Student: The target is a hypervirulence associated protein TUDOR domain-containing protein from Actinomycetota, possibly just one domain of it.
Target sequence: MGEVDPLGTRRDGLDAFLDQKVEEGYVIETRTDTHAIISRRPKRLKRFTSGADPGRYVVEVDEDGVATMRPAEPRRK
Starting binder, a 70-residue minibinder: SRALSEFKMSKAQAKDFMEQISDSFMEDINRILNGGEGLSEEQKMELVRRLMEDFRDIERSVLARVRDDQ

Computed backbone of the complex, before any changes:
């Protein structure tokens, strides 16, 4: 019987990872207890849609609370 | 930092989020099935099964966070 709640461990790991990434200049677009999409803050503001897909990442944490980042794919129509 | 219950998603954000997760899962599944040469068939199927369970849990979590105004 596990004494550690895996969901709580994942949430705590994600919280810590995201706090670090926000300090590094990332913006959290959306998140759950176990996954998030983050992006880099753009250096300049564009008035037209720029397709700001570059610099989007999916963050996920495993049952041990270890986070990984991988590139998010651009949105498809 | 903030309470997790205050991190709600719009329906559009949830859809995009689930699409990104689904693509990531499909890539992982393909990598296991096609590239896991050090793994037995049973090991591959167990890993895929765990990924599928994880995907269901994520979907449930996302639905719980959707601010559905539709």
């Amino acid at each position: 019987m596990g004494e550690v709640d895996p969901l709580g461990t994942r949430r705590d790991g994600l919280d810590a990872f995201l706090d670090q990434k926000v300090e590094e200049g990332y913006v959290i677009e959306t998140r759950t207890d176990t996954h998030a999409i983050i992006s880099r803050r753009p250096k300049r503001l564009k008035r037209f849609t720029s397709g700001a897909d570059p610099g989007r990442y999916v963050v996920e944490v495993d049952e041990d609370g270890v986070a990984t980042m991988r590139p998010a794919e651009p949105r498809r129509k | 930092s903030r309470a997790l219950s205050e991190f709600k998603m719009s329906k559009a954000q949830a859809k995009d989020f689930m699409e990104q997760i689904s693509d990531s899962f499909m890539e992982d599944i393909n990598r296991i099935l096609n590239g896991g040469e050090g793994l037995s068939e049973e090991q591959k199927m167990e890993l895929v099964r765990r990924l599928m369970e994880d995907f269901r849990d994520i979907e449930r979590s996302v639905l719980a966070r959707v601010r559905d105004d539709q």
All the structures and binding effects discussed here are computed rather than measured, and they could be wrong.

Student: Take the starting design as the first parent, the design each candidate is compared with. How would you describe the impact of F7V/F17T on binding?

Tutor: Negative, most likely. The candidate is predicted to bind less well than the parent, which stays in place. In the parent, the binder's Phe7, in the opening loop, rests against the target's Ile28 and Arg31. Phe17, in helix 1, covers the target's Thr30, Thr32, His35, Ala36 and Ile37. Both replacements are smaller and lack a ring, so lost hydrophobic cover is a plausible reason. The model can't place this variant reliably, so its new contacts are unknown, and the two substitutions can't be separated.

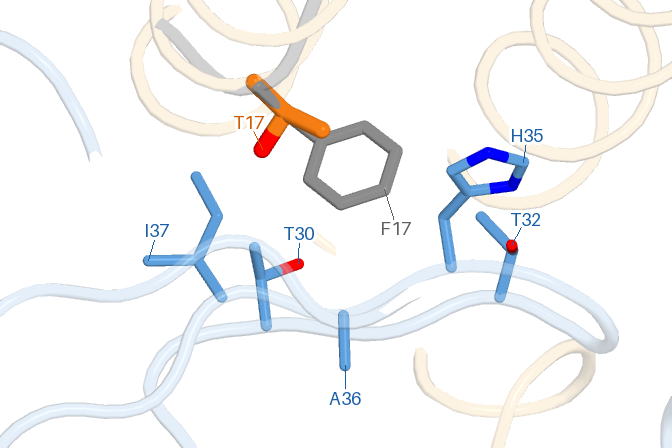
F17T, with the old side chain in gray, the new one in orange and the target's Thr30, Thr32, His35, Ala36 and Ile37 in blue, the variant being laid onto the earlier pose. In every panel, a dashed line is a polar contact in that particular model; the discussion ignores those that don't recur across predictions.

Student: Assume M9T/Q13K/D28Y were introduced. Is binding to the target predicted to drop?

Tutor: Yes, predicted to drop, so the parent is kept. Met9, in the loop before helix 1, leans on the target's Thr30, and Gln13, early in the helix, only grazes Glu29. Asp28, further along, forms a salt bridge with the target's Arg70 although the acidic Glu60 is also close. Tyrosine has no negative charge with which to keep that salt bridge, which may contribute. The variant's own pose is unreliable, and three changes at once leave the blame shared.

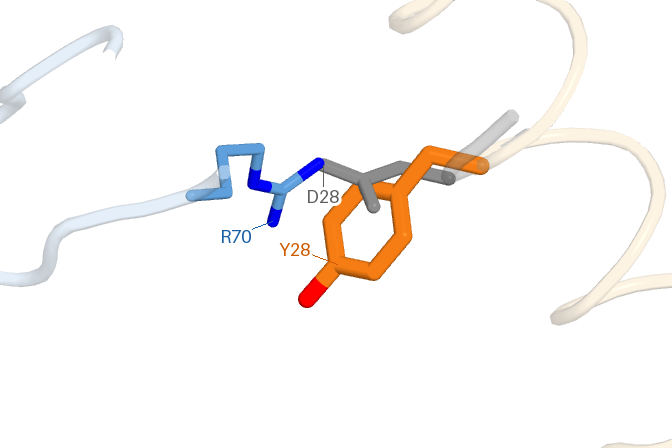
D28Y beside the target's Arg70, with the variant laid onto the earlier design's pose.

Student: Could you say whether S24V is a favourable change for binding the target?

Tutor: Yes, favourable, according to the prediction, and the candidate becomes the new parent. Ser24, in helix 1, hydrogen-bonds to the target's Arg70. Val24 gives that up and instead lies against Val58 and the side chain of Arg70. Since this is a single substitution, the gain belongs to it, and the likely reason is that a nonpolar side chain suits a neighbour like Val58. Elsewhere, the binder's Gln13 now meets Thr30, while Phe7 loses Ile28 and Arg65 loses Thr32.

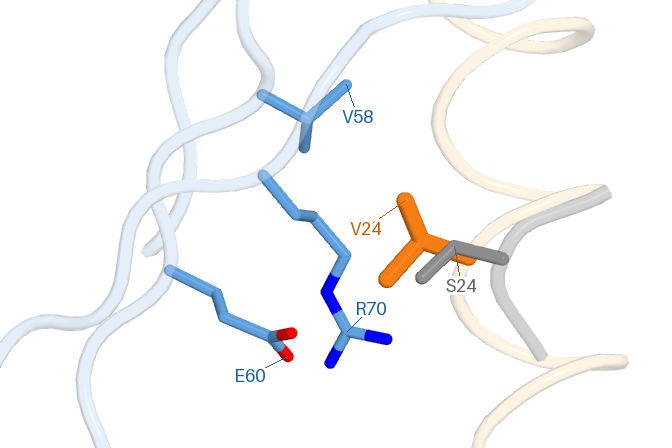
S24V with the target's Val58, Glu60 and Arg70.

Student: K15R keeps the positive charge in helix 1. Tighter or looser binding after it?

Tutor: Neither, really; the predicted binding is about level, and the parent stays. Neither Lys15 nor Arg15 holds a steady contact with the target, so swapping one positive side chain for another has little to act on. The binder's Arg65 touches Thr32 again in this model, with no visible benefit.

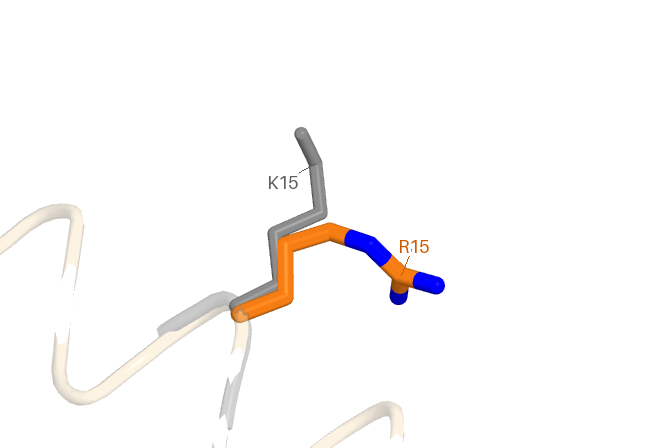
K15R, where no target residue is close enough to be drawn.

Student: How would you describe the impact of F17Y/R50E on binding?

Tutor: Negative, most likely, and by a large margin, so the parent is unchanged. Phe17 sits on the target's strand residues from Thr30 to Ile37. Arg50, in helix 2, forms a salt bridge with the target's Glu63. Glutamate there would set two negative charges against each other, a likely source of trouble. Still, the variant's pose can't be trusted, and this candidate alone doesn't show how much the tyrosine matters.

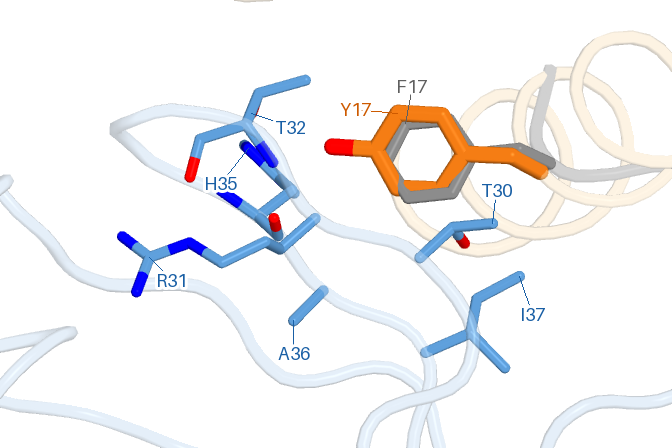
F17Y with the target's Thr30, Arg31, Thr32, His35, Ala36 and Ile37, the variant laid onto the earlier design's pose.

Student: Assume D16N/I58K/S61K were introduced. Is binding to the target predicted to drop?

Tutor: Yes, and the predicted drop is large; the parent remains. Asp16, in helix 1, has a salt bridge with the target's Arg56, though Glu29 is an unfriendly acidic neighbour. In helix 2, Ile58 rests on His35 and Ser61 just grazes Thr32. Asparagine cannot keep the salt bridge, and lysine puts a charge where a greasy side chain had been, so either could hurt. With no dependable pose for the variant, the damage can't be assigned to one position.

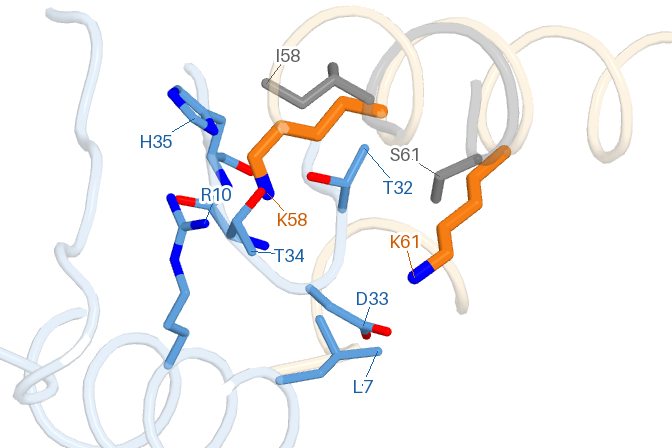
I58K and S61K near the target's Leu7, Arg10, Thr32, Asp33, Thr34 and His35, the variant laid onto the earlier design's pose.

Student: Could you say whether D57R/S61Q, both in helix 2, is a favourable change for binding the target?

Tutor: Yes, favourable as predicted, and it becomes the parent. Asp57 makes no steady contact. Arg57 reaches Leu7, forms a salt bridge with the target's Asp33 and hydrogen-bonds to Thr34, despite the like charge of Arg10 nearby. Gln61 does more than serine did: it lies on Thr32 and hydrogen-bonds to both the backbone and the side chain of Asp33. A longer, polar pair facing an acidic residue probably explains the gain, but the two arrive together and share the credit. Gln13 loses its contact with Thr30.

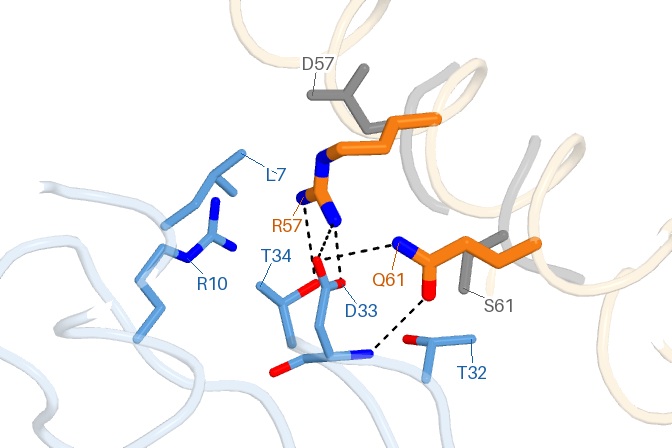
D57R and S61Q with the target's Leu7, Arg10, Thr32, Asp33 and Thr34.

Student: Tighter or looser binding after F17Y/D28K?

Tutor: Neither, really; it is predicted to be about level, so the parent stays. Tyr17 keeps most of the phenylalanine's packing and adds hydrogen bonds to Thr32 and to the backbone of Thr32 and His35. Lys28 trades the salt bridge with Arg70 for one with Glu60. Those extra contacts bring no predicted gain, and the contacts don't explain why. Tyrosine does at least look tolerable here, which makes it a less obvious culprit in the earlier pairing with R50E.

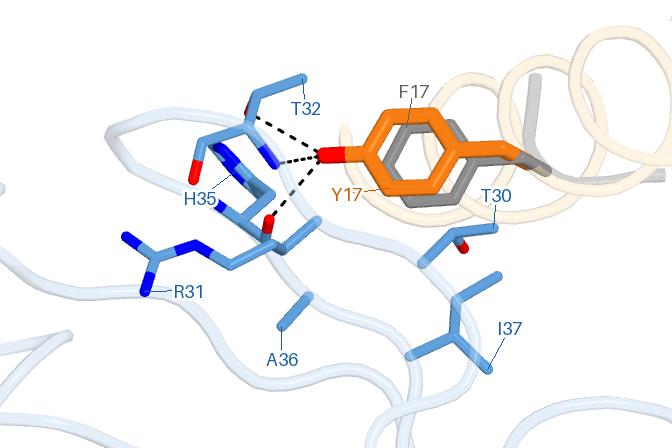
F17Y with the target's Thr30, Arg31, Thr32, His35, Ala36 and Ile37.

Student: How would you describe the impact of S1N/D28K/R65Q on binding?

Tutor: Positive, most likely, and strongly so; this candidate becomes the parent. Lys28 pairs with the target's Glu60, which Asp28 could only repel. In helix 2, Arg65 merely brushed Arg31, whereas Gln65 hydrogen-bonds to that residue's backbone. Asn1, at the start of the chain, hardly meets Arg11. Removing poorly matched charges at 28 and 65 is a reasonable explanation, but no single substitution can claim the gain. There are side effects too: Gln13 regains Thr30 and Gln61 now lies on Asp33, while Val24 loses Val58 and Arg57 loses its salt bridge with Asp33.

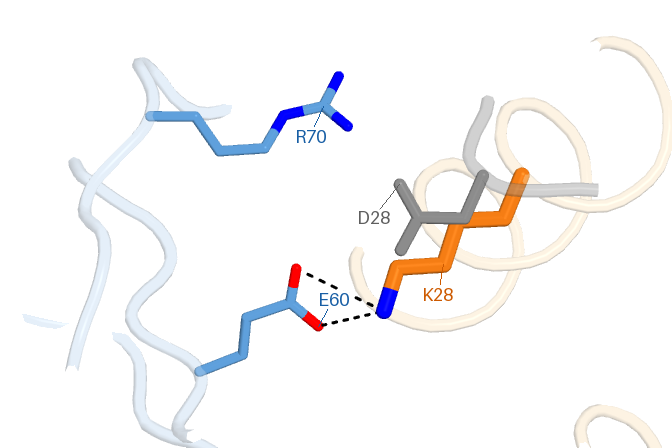
D28K with the target's Glu60 and Arg70.

Student: Assume L4E/F7L were introduced in the opening loop. Is binding to the target predicted to drop?

Tutor: Yes, predicted to drop, and the parent holds. Leu4 lies against the target's Thr32 and Asp33, and Phe7 against Arg31. After the change neither position keeps a steady contact. Glutamate near Asp33 would bring like charges together, which may be why this end of the loop lets go. The smaller leucine at 7 could also matter, and the pair can't be split.

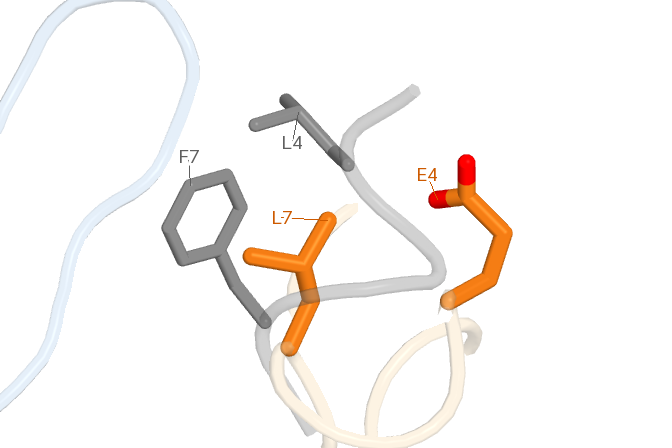
L4E and F7L, with the old binder laid onto the new pose and no target residue close enough to be drawn.

Student: Could you say whether F17N/I58A is a favourable change for binding the target?

Tutor: No, unfavourable, with a large predicted loss, so the parent is kept. Asn17 holds on to Thr30 and Ile37 and hydrogen-bonds to Arg56, but gives up Thr32, His35 and Ala36. Ala58 leaves His35 for Thr32, and the whole pose shifts. Two large hydrophobic side chains shrink at once, so reduced burial is the likely cause, with the shares unknown. New contacts from Val24 to Val58 and from Gln65 to Thr30 don't make up for it.

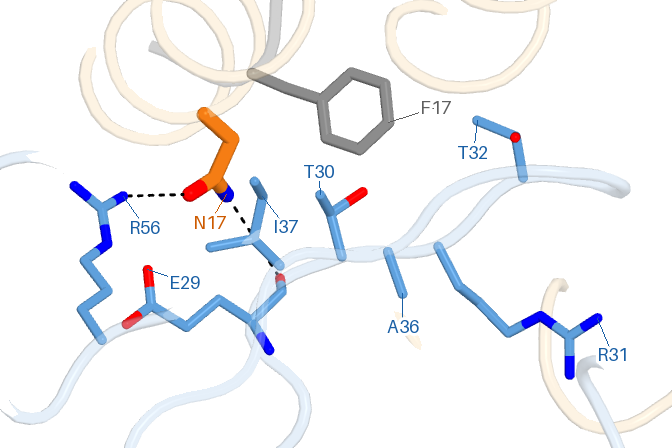
F17N with the target's Glu29, Thr30, Arg31, Thr32, Ala36, Ile37 and Arg56.

Student: V24T goes back to a side chain with a hydroxyl. Tighter or looser binding after it?

Tutor: Looser, by prediction, and the parent stays. Val24 rests on the target's Arg70, whereas Thr24 only skims Arg70 and Glu60. Threonine is close to valine in size but more polar, so polarity is the probable reason. This is a single substitution, and it agrees with the earlier gain from S24V: position 24 favors a nonpolar side chain over either hydroxyl-bearing one.

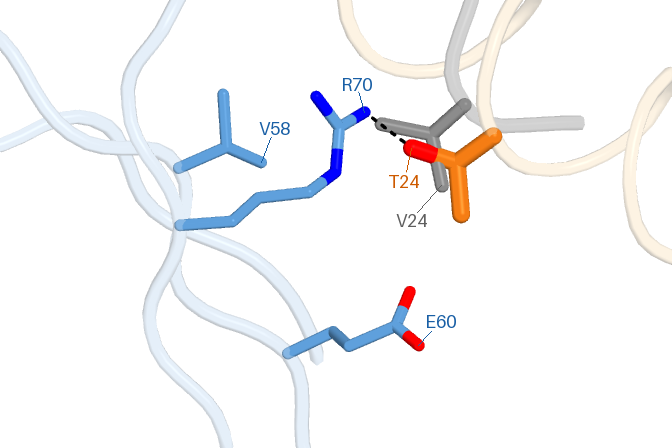
V24T with the target's Val58, Glu60 and Arg70.

Student: How would you describe the impact of K28V/R57I/Q65L on binding?

Tutor: Negative, most likely, and severely so; the parent is unchanged. Lys28 loses its salt bridge with Glu60, Arg57 its contact with Leu7, and Gln65 its hydrogen bond to the backbone of Arg31. The binder settles in a different pose, where none of the three new side chains holds the target steadily. Nonpolar replacements can't restore the charge pairing or the hydrogen bond, which may be why, though the three losses can't be ranked.

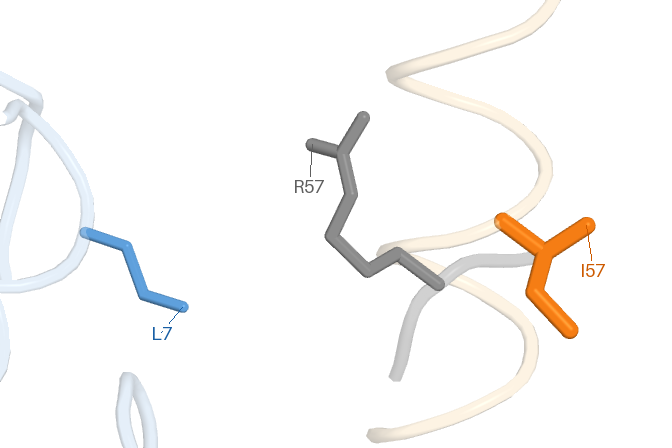
R57I with the target's Leu7.

Student: Assume E27G/K28F/Q65K were introduced. Is binding to the target predicted to drop?

Tutor: Yes, predicted to drop a long way, so the parent remains. Glu27, in helix 1, has a salt bridge with the target's Arg70, even with the acidic Glu73 near. Neighbouring Lys28 pairs with Glu60, and Gln65 hydrogen-bonds to the backbone of Arg31. All three contacts vanish, and the pose is a different one. Glycine and phenylalanine carry no charge, so losing two salt bridges together is a likely factor, but not one that can be isolated.

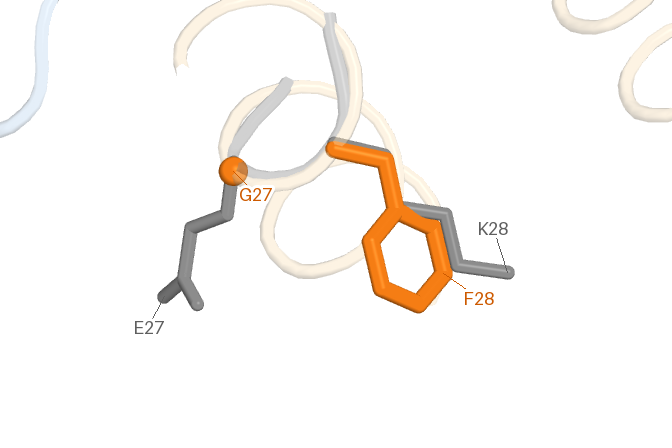
E27G and K28F, with the old binder laid onto the new pose and no target residue close enough to be drawn.

Student: Could you say whether D23E is a favourable change for binding the target?

Tutor: Neutral, neither favourable nor harmful as far as the prediction goes, so the parent is kept. Asp23, in helix 1, has a salt bridge with the target's Arg76. Glu23 loses it and just grazes Glu73. That the binding holds level suggests this salt bridge contributes little.

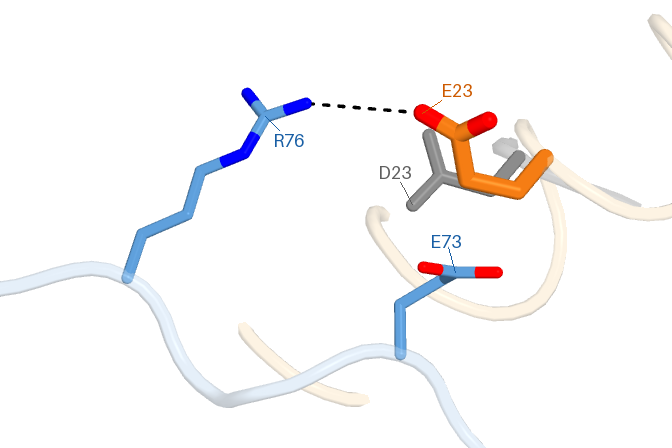
D23E with the target's Glu73 and Arg76.

Student: Tighter or looser binding after R2A/D54I?

Tutor: Looser, and by a large predicted margin; the parent stays. Arg2, near the start of the chain, scarcely meets Arg11. Asp54, in helix 2, forms a salt bridge with the target's Arg10, and isoleucine has no charge to replace it. That makes D54I the more natural suspect, but the pair was tried only together, and the variant has no reliable pose to check.

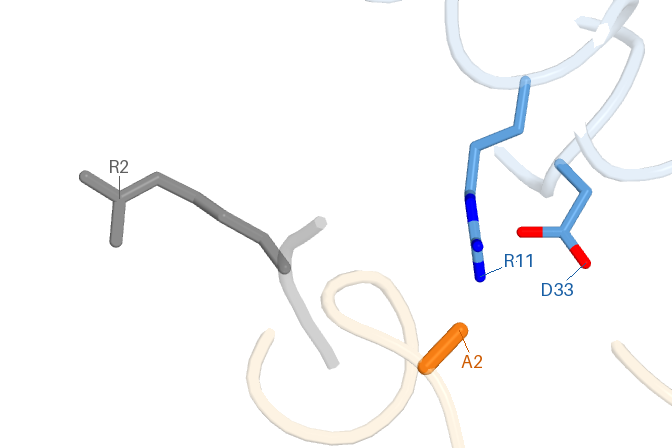
R2A near the target's Arg11 and Asp33, with the variant laid onto the earlier design's pose.

Student: How would you describe the impact of I21L/K28H/Q61Y on binding?

Tutor: Negative, most likely, with a large loss, so the parent holds. Ile21, in helix 1, rests on His35, Lys28 pairs with Glu60, and Gln61 hydrogen-bonds to the side chain and backbone of Asp33. Tyrosine is bulkier than glutamine, and histidine is a weaker base than lysine, so poorer matches at 61 and 28 are possible. The model offers no dependable pose, and the shares remain unknown.

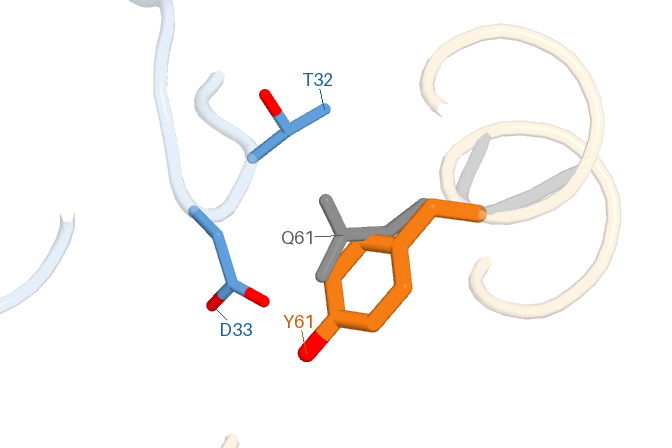
Q61Y with the target's Thr32 and Asp33, the variant laid onto the earlier design's pose.

Student: D23V takes the charge off position 23 altogether. Is binding to the target predicted to drop?

Tutor: No, predicted to stay level, and the parent is kept. Val23 gives up the salt bridge with Arg76 and lies against Glu73 instead. Together with D23E, this suggests that position 23 tolerates quite different side chains and that its salt bridge isn't essential.

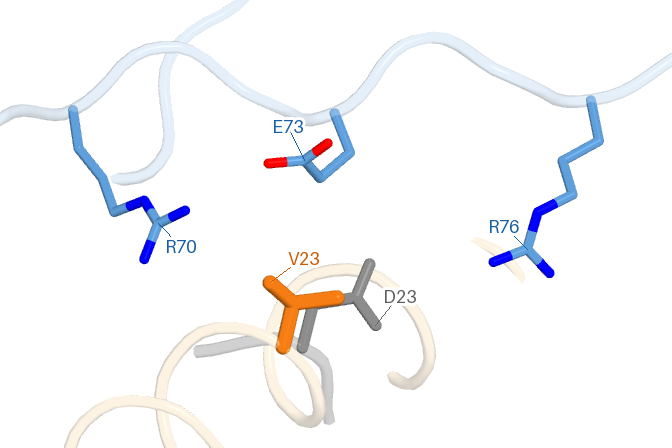
D23V with the target's Arg70, Glu73 and Arg76.

Student: Which design ends up as the overall best?

Tutor: The parent formed by S1N/D28K/R65Q, which also carries S24V and D57R/S61Q. It is predicted to bind far better than the starting design.
Final binder: NRALSEFKMSKAQAKDFMEQISDVFMEKINRILNGGEGLSEEQKMELVRRLMEDFRRIERQVLAQVRDDQ

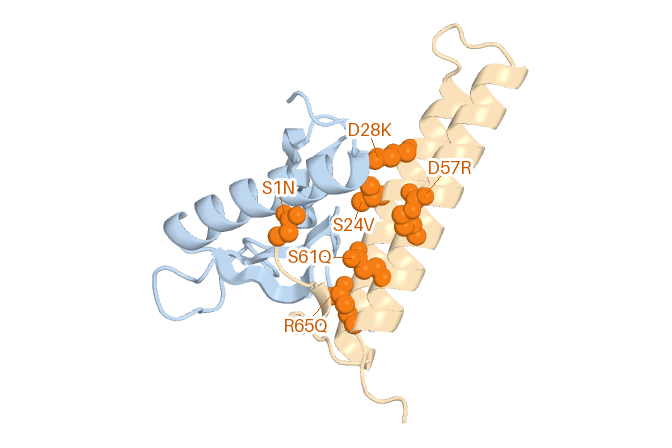
The whole final complex, with the target in pale blue, the binder in pale orange and the side chains that differ from the start as orange spheres.

Student: What does this target want from a binder?

Tutor: The predictions favor a hydrophobic centre with matched charges around it. At the centre, Phe17 covers the target's Thr30, Thr32, His35, Ala36 and Ile37. Tyrosine held level there alongside D28K, while threonine and asparagine appeared only in weaker candidates, each with a partner change. Ile21 and Ile58 add nonpolar contact with His35, and Leu4 and Phe7 extend the cover along the loop. Position 24 gives the clearest lesson, because single substitutions tested it twice: valine is favored over serine and threonine.

Around that centre, charge should answer charge: Asp16 to Arg56, Glu27 to Arg70, Lys28 to Glu60, Arg50 to Glu63 and Asp54 to Arg10. Candidates that removed or reversed these charges mostly did worse, though always with other changes alongside. The exception is D28K, which swapped one salt bridge for another: it was level with F17Y and part of a large gain with S1N and R65Q. Position 61 favors a glutamine that can hydrogen-bond to Asp33, and 65 a glutamine that reaches the backbone of Arg31. Arg57 is best kept for its contact with Leu7. The evidence for all three comes from combined changes.

What to avoid, on these predictions, is shrinking the hydrophobic centre, placing an acid beside Asp33 or Glu63, or trading the polar side chains at 28, 57 and 65 for greasy ones. Positions 15 and 23 look tolerant, so they offer freedom to vary but little predicted gain.